Mutating a minibinder against a PIN domain-containing protein

Target, a PIN domain-containing protein from Alphaproteobacteria (possibly just one domain of it): MPNWIVAERAYDLPRNIALLDTNVLIALANPRDGNHEHTVGALDLGEYNWAVPHACLIEAWNMLVGRERRTDLAYALMQWVLTPGQVILVGDAIEPVSAAHTYSQAFKIDLVDASLIDLATRISRECGMHPAVQIATYDTGDFVRFFGRADLSFNVYDMLNTSSTADTD

Starting minibinder, 78 residues: MKHYFFAKIGWERVDGKRILHFDFLAIRVDDDGNVTEEFVADPVSVTIDDDADEDVVARVVSDVKEKFRRRARRILRR

This is the structural model for those sequences.
Amino acid sequence: MPNWIVAERAYDLPRNIALLDTNVLIALANPRDGNHEHTVGALDLGEYNWAVPHACLIEAWNMLVGRERRTDLAYALMQWVLTPGQVILVGDAIEPVSAAHTYSQAFKIDLVDASLIDLATRISRECGMHPAVQIATYDTGDFVRFFGRADLSFNVYDMLNTSSTADTD
Amino acid sequence: MKHYFFAKIGWERVDGKRILHFDFLAIRVDDDGNVTEEFVADPVSVTIDDDADEDVVARVVSDVKEKFRRRARRILRR
């Protein structure tokens, strides 16, 4: 059985959670991704309790199947997520979708990023997380620009892969 | 031997000001997967005016990330 967050289960989450953004999931799933080796090593270090947001998982699936044309990798990713003890699968309520839509319109960002910001904020507040929940990502600019908004509570874990020519972001 | 680099980026509001917090972490791992060295740089904090817009926040983050990248490249060269 996968680990699920429903409304009454948010308080059962372990401390020190980091939510994996879509680009981290794709990097993990695809050995040809430029961030693959770094992602595997980083997740293996065990610094956080890694959590997979439902919206990010769906987006990663769609990109692996559609864009990458690698349904085999999408199945492997899903199997990894559903294997007991690997990660926590989070975010499965209608209210998060409604809030994500509101943020998406207000902030002019895509729905998945909005849902991730909303999810991180809700977990941080409802579970009393200190420090606030981390969003682990290769695209920190998508999130840090919202720092200082009073209705949001999240931090960013920058995967900071320096093994590539990516000084140009 | 492999190196992993991370930046933890957070914020808080203190006395009507926004403070951005940056932590740089470098971890060295041997071929067996054992951590052999961990380096944590002195924390960087940047205070931003409460009325600063997204462009200011983005620039501050970009500048600090570039400093961390330069430090990472220095570590890799040794």

The site centred on a target strand, N155 to D158, and the stretch after it carrying L160 and T162. Two target helices flanked it, one presenting H38, G41, A42 and L45, the other G141, V144 and R145, followed by a loop with F147 and G148. The binder's first strand made backbone hydrogen bonds to target V156 and D158, while its second strand and its helix supplied further contacts. All structures and binding effects described here were predicted, and none were measured.

Each mutation was made on the best design so far, called the template, and compared with it.

1. R73->E, in the binder's helix, was disfavored by the calculation. Neither side chain had a steady contact with the target, but nearby binder residues R69 and A72 lost their packing against target L160 and T162, respectively. Reversing the charge may have disturbed this end of the helix indirectly. R73 stayed.

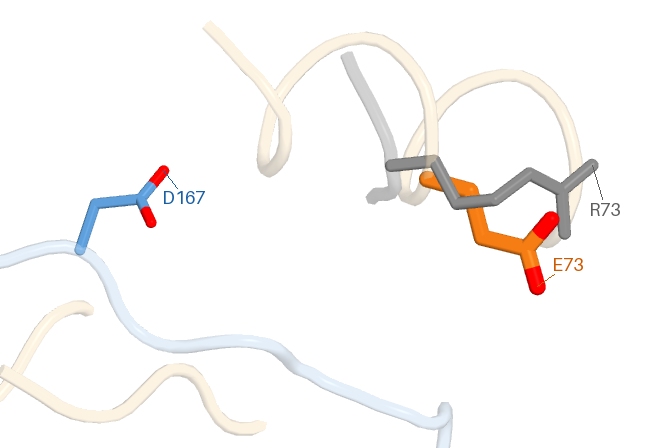
R73->E with target D167, showing the old side chain in gray, the new one in orange and the target residue in blue. Here and below, any dashes link polar atoms that lie close in one sampled model; only those that persist from model to model count as bonds in the text.

2. A7->L, in the first strand, scored about level with the template and was not kept. Like alanine, leucine lay against target D158 and shared a backbone hydrogen bond with it. The binder's helix picked up some packing, while its K65 lost a hydrogen bond to target T140. Position 7 seemed to work mainly through its backbone.

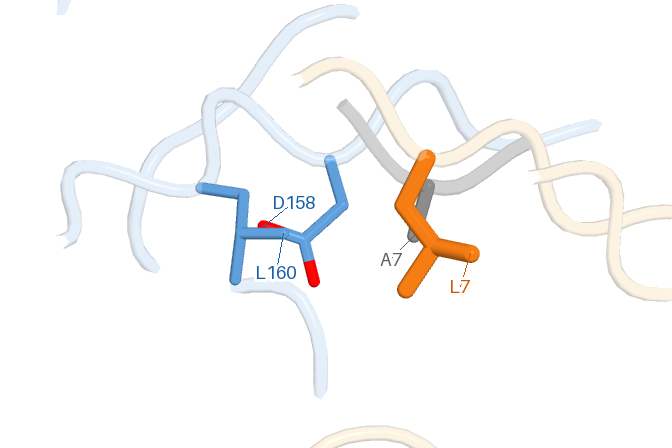
A7->L with target D158 and L160.

3. A58->L, in the helix, came out far ahead in the prediction. Alanine had made no lasting target contact, whereas leucine reached target G141 and R145. Glycine leaves an open patch on a helix surface, and arginine has a hydrocarbon stem that can support nonpolar packing. Leucine probably filled space there that a methyl group could not reach. This design became the template.

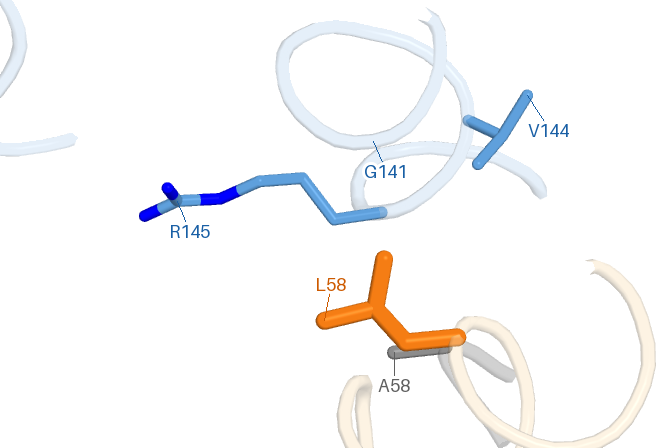
A58->L with target G141, V144 and R145.

4. For F5->M, in the first strand, the predicted effect was negative. Phenylalanine touched target T162 in this template, and methionine touched both T162 and L160. Binder F68 also gained contact with L160, but binder F24 lost it, and binder F6 came away from target M159. The flexible side chain apparently reshuffled the packing without improving it, and F5 was retained.

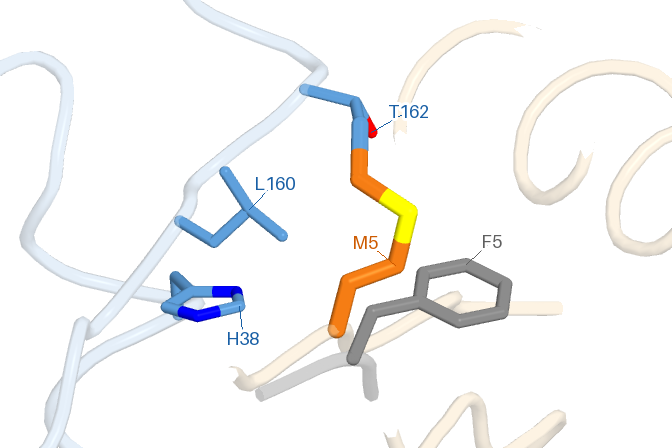
F5->M with target H38, L160 and T162.

5. F5->V scored below the template and was dropped. Valine also added target L160 to the T162 contact, and binder R69 reached T162. Again binder F24 lost target L160 and binder F6 lost target M159. Beta-branched residues usually suit strands, but any such benefit seemed to be outweighed here.

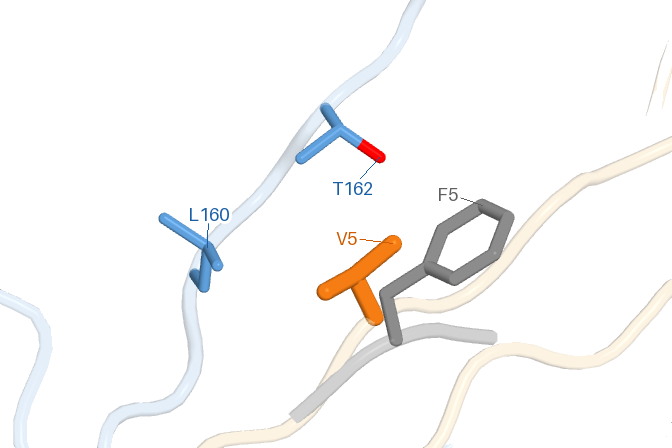
F5->V with target L160 and T162.

6. F68->L, in the helix, came out behind in the prediction, so F68 stayed. Both side chains only grazed target L160, and the contacts did not explain the difference.

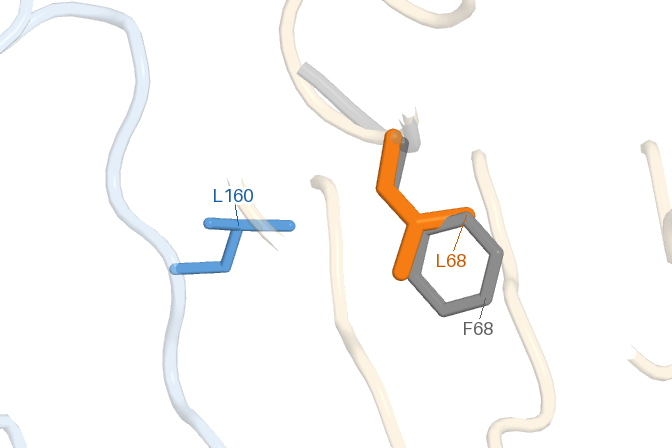
F68->L with target L160.

7. F5->Y was strongly disfavored by the calculation and was discarded. Tyrosine kept target T162 and added L160, while binder R69 gained T162 and binder F6 lost target M159. This time binder F24 held on to L160, so displacing it could not account for every setback at position 5. The added hydroxyl may have been hard to accommodate, though the contacts left the size of the penalty unexplained.

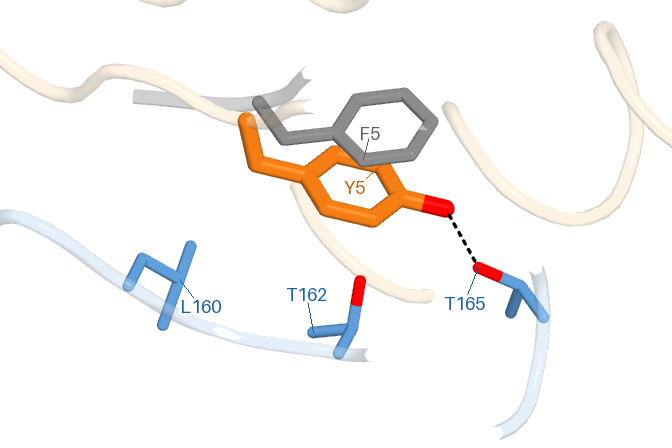
F5->Y with target L160, T162 and T165.

8. E54->M, near the start of the helix, had a negative predicted effect. Glutamate had both rested against target R145 and formed a salt bridge with it. Methionine preserved only the packing, which suggested that the charge pairing mattered. The template kept E54.

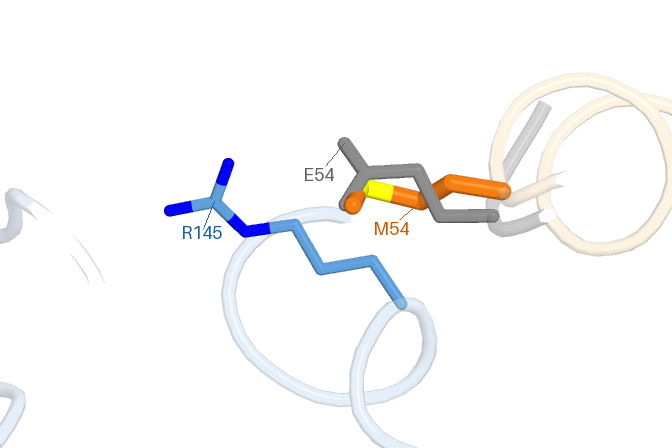
E54->M with target R145.

9. V57->I, in the helix, left the prediction essentially unchanged. Valine had only brushed target V144 and F147, and isoleucine settled against V144. The extra carbon made a firmer contact with no evident benefit, and the mutation was not carried forward.

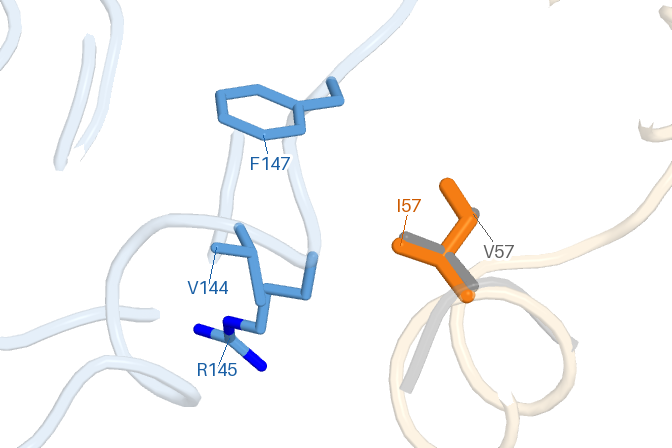
V57->I with target V144, R145 and F147.

10. A7->I was neither favored nor disfavored by the calculation. The backbone hydrogen bond to target D158 persisted, isoleucine added packing against D158 and L160, and binder K65 also reached L160. As with leucine, more hydrophobic bulk seemed to be tolerated but unnecessary, and A7 remained.

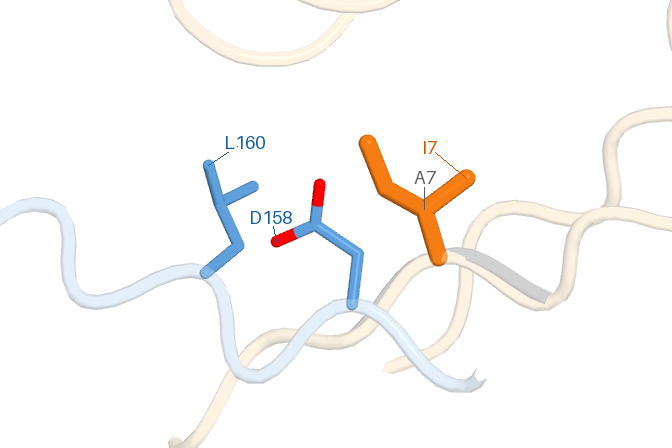
A7->I with target D158 and L160.

11. Y4->I, in the first strand, came out roughly even with the template. Isoleucine covered target H38, G41 and L45, as tyrosine had, and added A42. Binder F6 meanwhile traded target M159 for E47. This helix face appeared to accept either aromatic or aliphatic packing. Y4 was left in place.

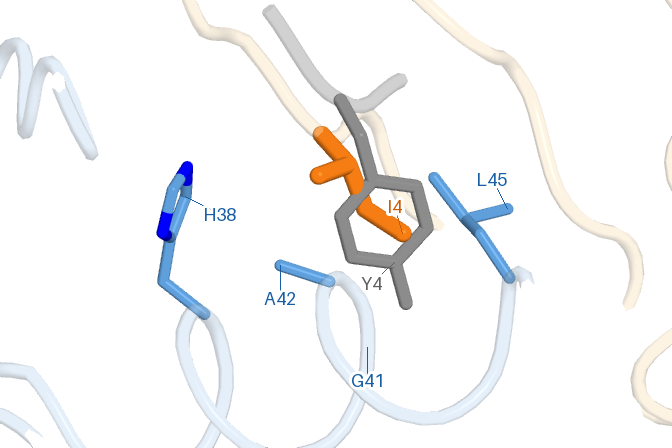
Y4->I with target H38, G41, A42 and L45.

12. F24->V, in the second strand, scored far below the template and was rejected. The phenyl ring had reached target L160, while the shorter valine had no steady target contact. Losing that hydrophobic packing probably contributed, and the ring may also have supported the binder's own core.

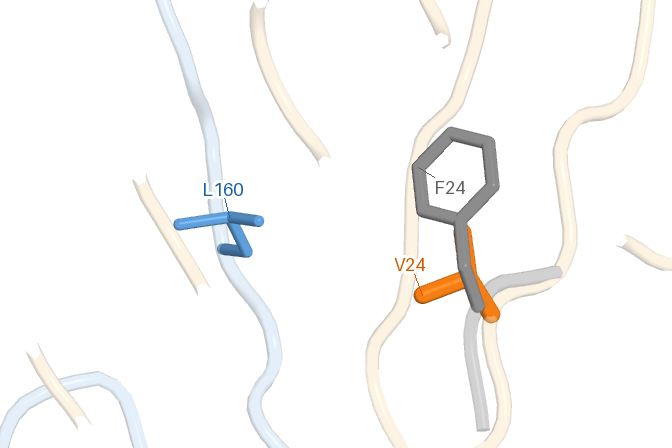
F24->V with target L160.

13. F5->P was favored by the calculation. Proline kept the contact with target T162 and added both packing and a backbone hydrogen bond to target H38. In the binder's helix, E54 gained target F146 and V57 gained target R145, while in the strand F6 lost target M159 and K8 lost target Y48. Proline often disrupts strands because it lacks an amide hydrogen, but here its ring may have held the backbone so that its carbonyl could accept a bond from H38. This design, carrying P5 and L58, became the template.

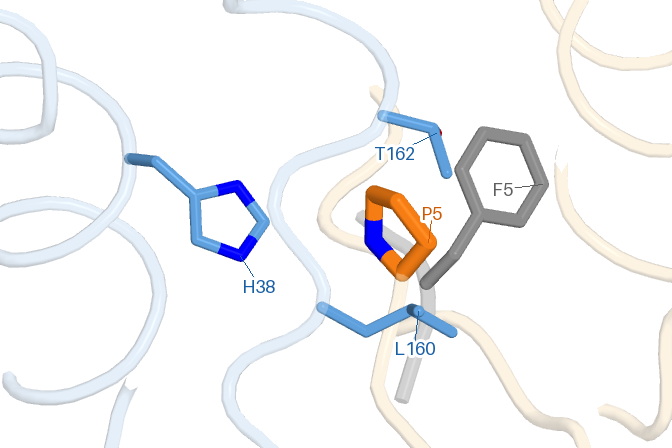
F5->P with target H38, L160 and T162.

14. With H3->K, in the first strand, the predicted effect was negative, and H3 stayed. Neither residue engaged the target steadily, so the interface contacts offered no explanation.

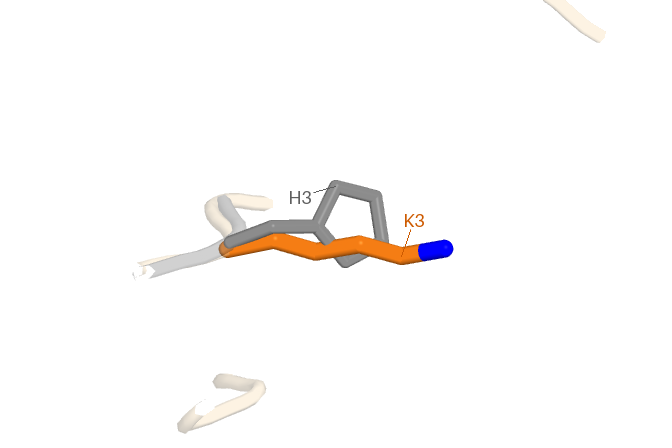
H3->K, with no target residue close enough to be drawn.

15. V57->K came out behind in the prediction. Lysine lay against target R145, as valine did in this template, and added hydrogen bonds to the backbone of R145 and F147. Binder E54, however, lost target F146. The cost of pinning a flexible, positive side chain beside an arginine may have outweighed the new bonds, a cost that isoleucine would not have faced. V57 was retained.

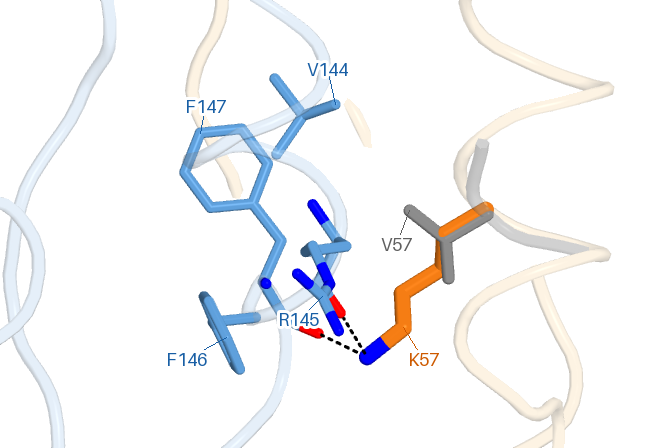
V57->K with target V144, R145, F146 and F147.

16. P5->Q scored far below the template. Glutamine kept target T162 and touched L160, but gave up both the hydrogen bond and the packing with H38. Binder F6 and K8 gained some packing, while binder V35, E54 and V57 lost target L45, F146 and R145, respectively. Like methionine, valine and tyrosine, glutamine reached L160 without engaging H38, consistent with proline helping through backbone geometry. P5 stayed.

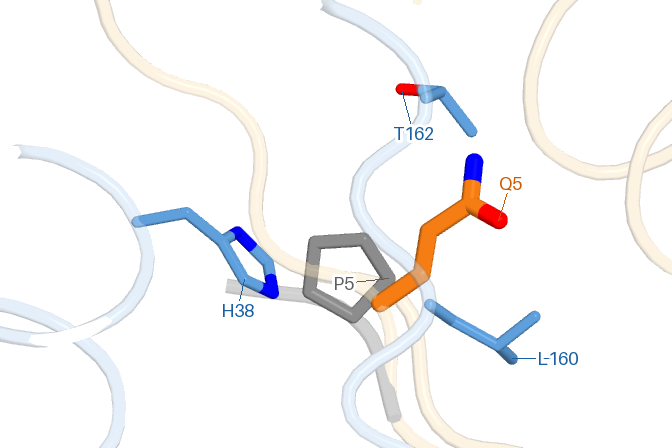
P5->Q with target H38, L160 and T162.

The best design overall was the one from trial 13, carrying F5->P/A58->L. It scored far above the starting binder, and its interface was predicted with confidence.

Final sequence: MKHYPFAKIGWERVDGKRILHFDFLAIRVDDDGNVTEEFVADPVSVTIDDDADEDVVLRVVSDVKEKFRRRARRILRR

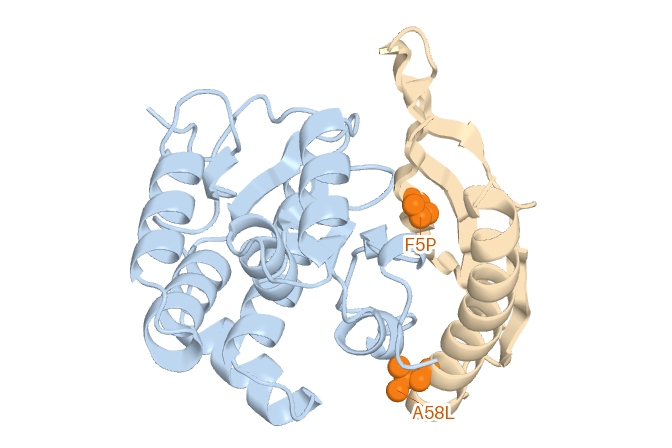
The final complex, with the target in pale blue, the binder in pale orange and the side chains changed by F5->P/A58->L as orange spheres.

Against this target, the predictions favored a binder strand paired with the target's strand, through backbone bonds from binder A7 and I9 to target D158 and V156. Around that pairing, binder Y4, I27 and V35 covered the helix bearing target L45. Binder I9, W11, L20 and V61 covered the target V144/F147 patch, and binder R13 and R18 bonded to the adjoining loop backbone. Binder K65 formed a salt bridge with target D158. Of these binder positions only 4 and 7 were varied, and both tolerated large aliphatic side chains without gain.

The clearest predicted preferences in the binder were for leucine at 58 against target G141 and R145, proline at 5 beside target H38, and an acidic residue at 54 near target R145. Phenylalanine was preferred to the smaller residues tried at 24 and 68. The F24 contact and the E54 salt bridge were not steady features of the final model, so those preferences rested on an earlier template. The calculation disfavored methionine, valine, tyrosine or glutamine at 5, lysine at 3 or 57, and glutamate at 73, and an added contact alone was no reliable sign of better predicted binding.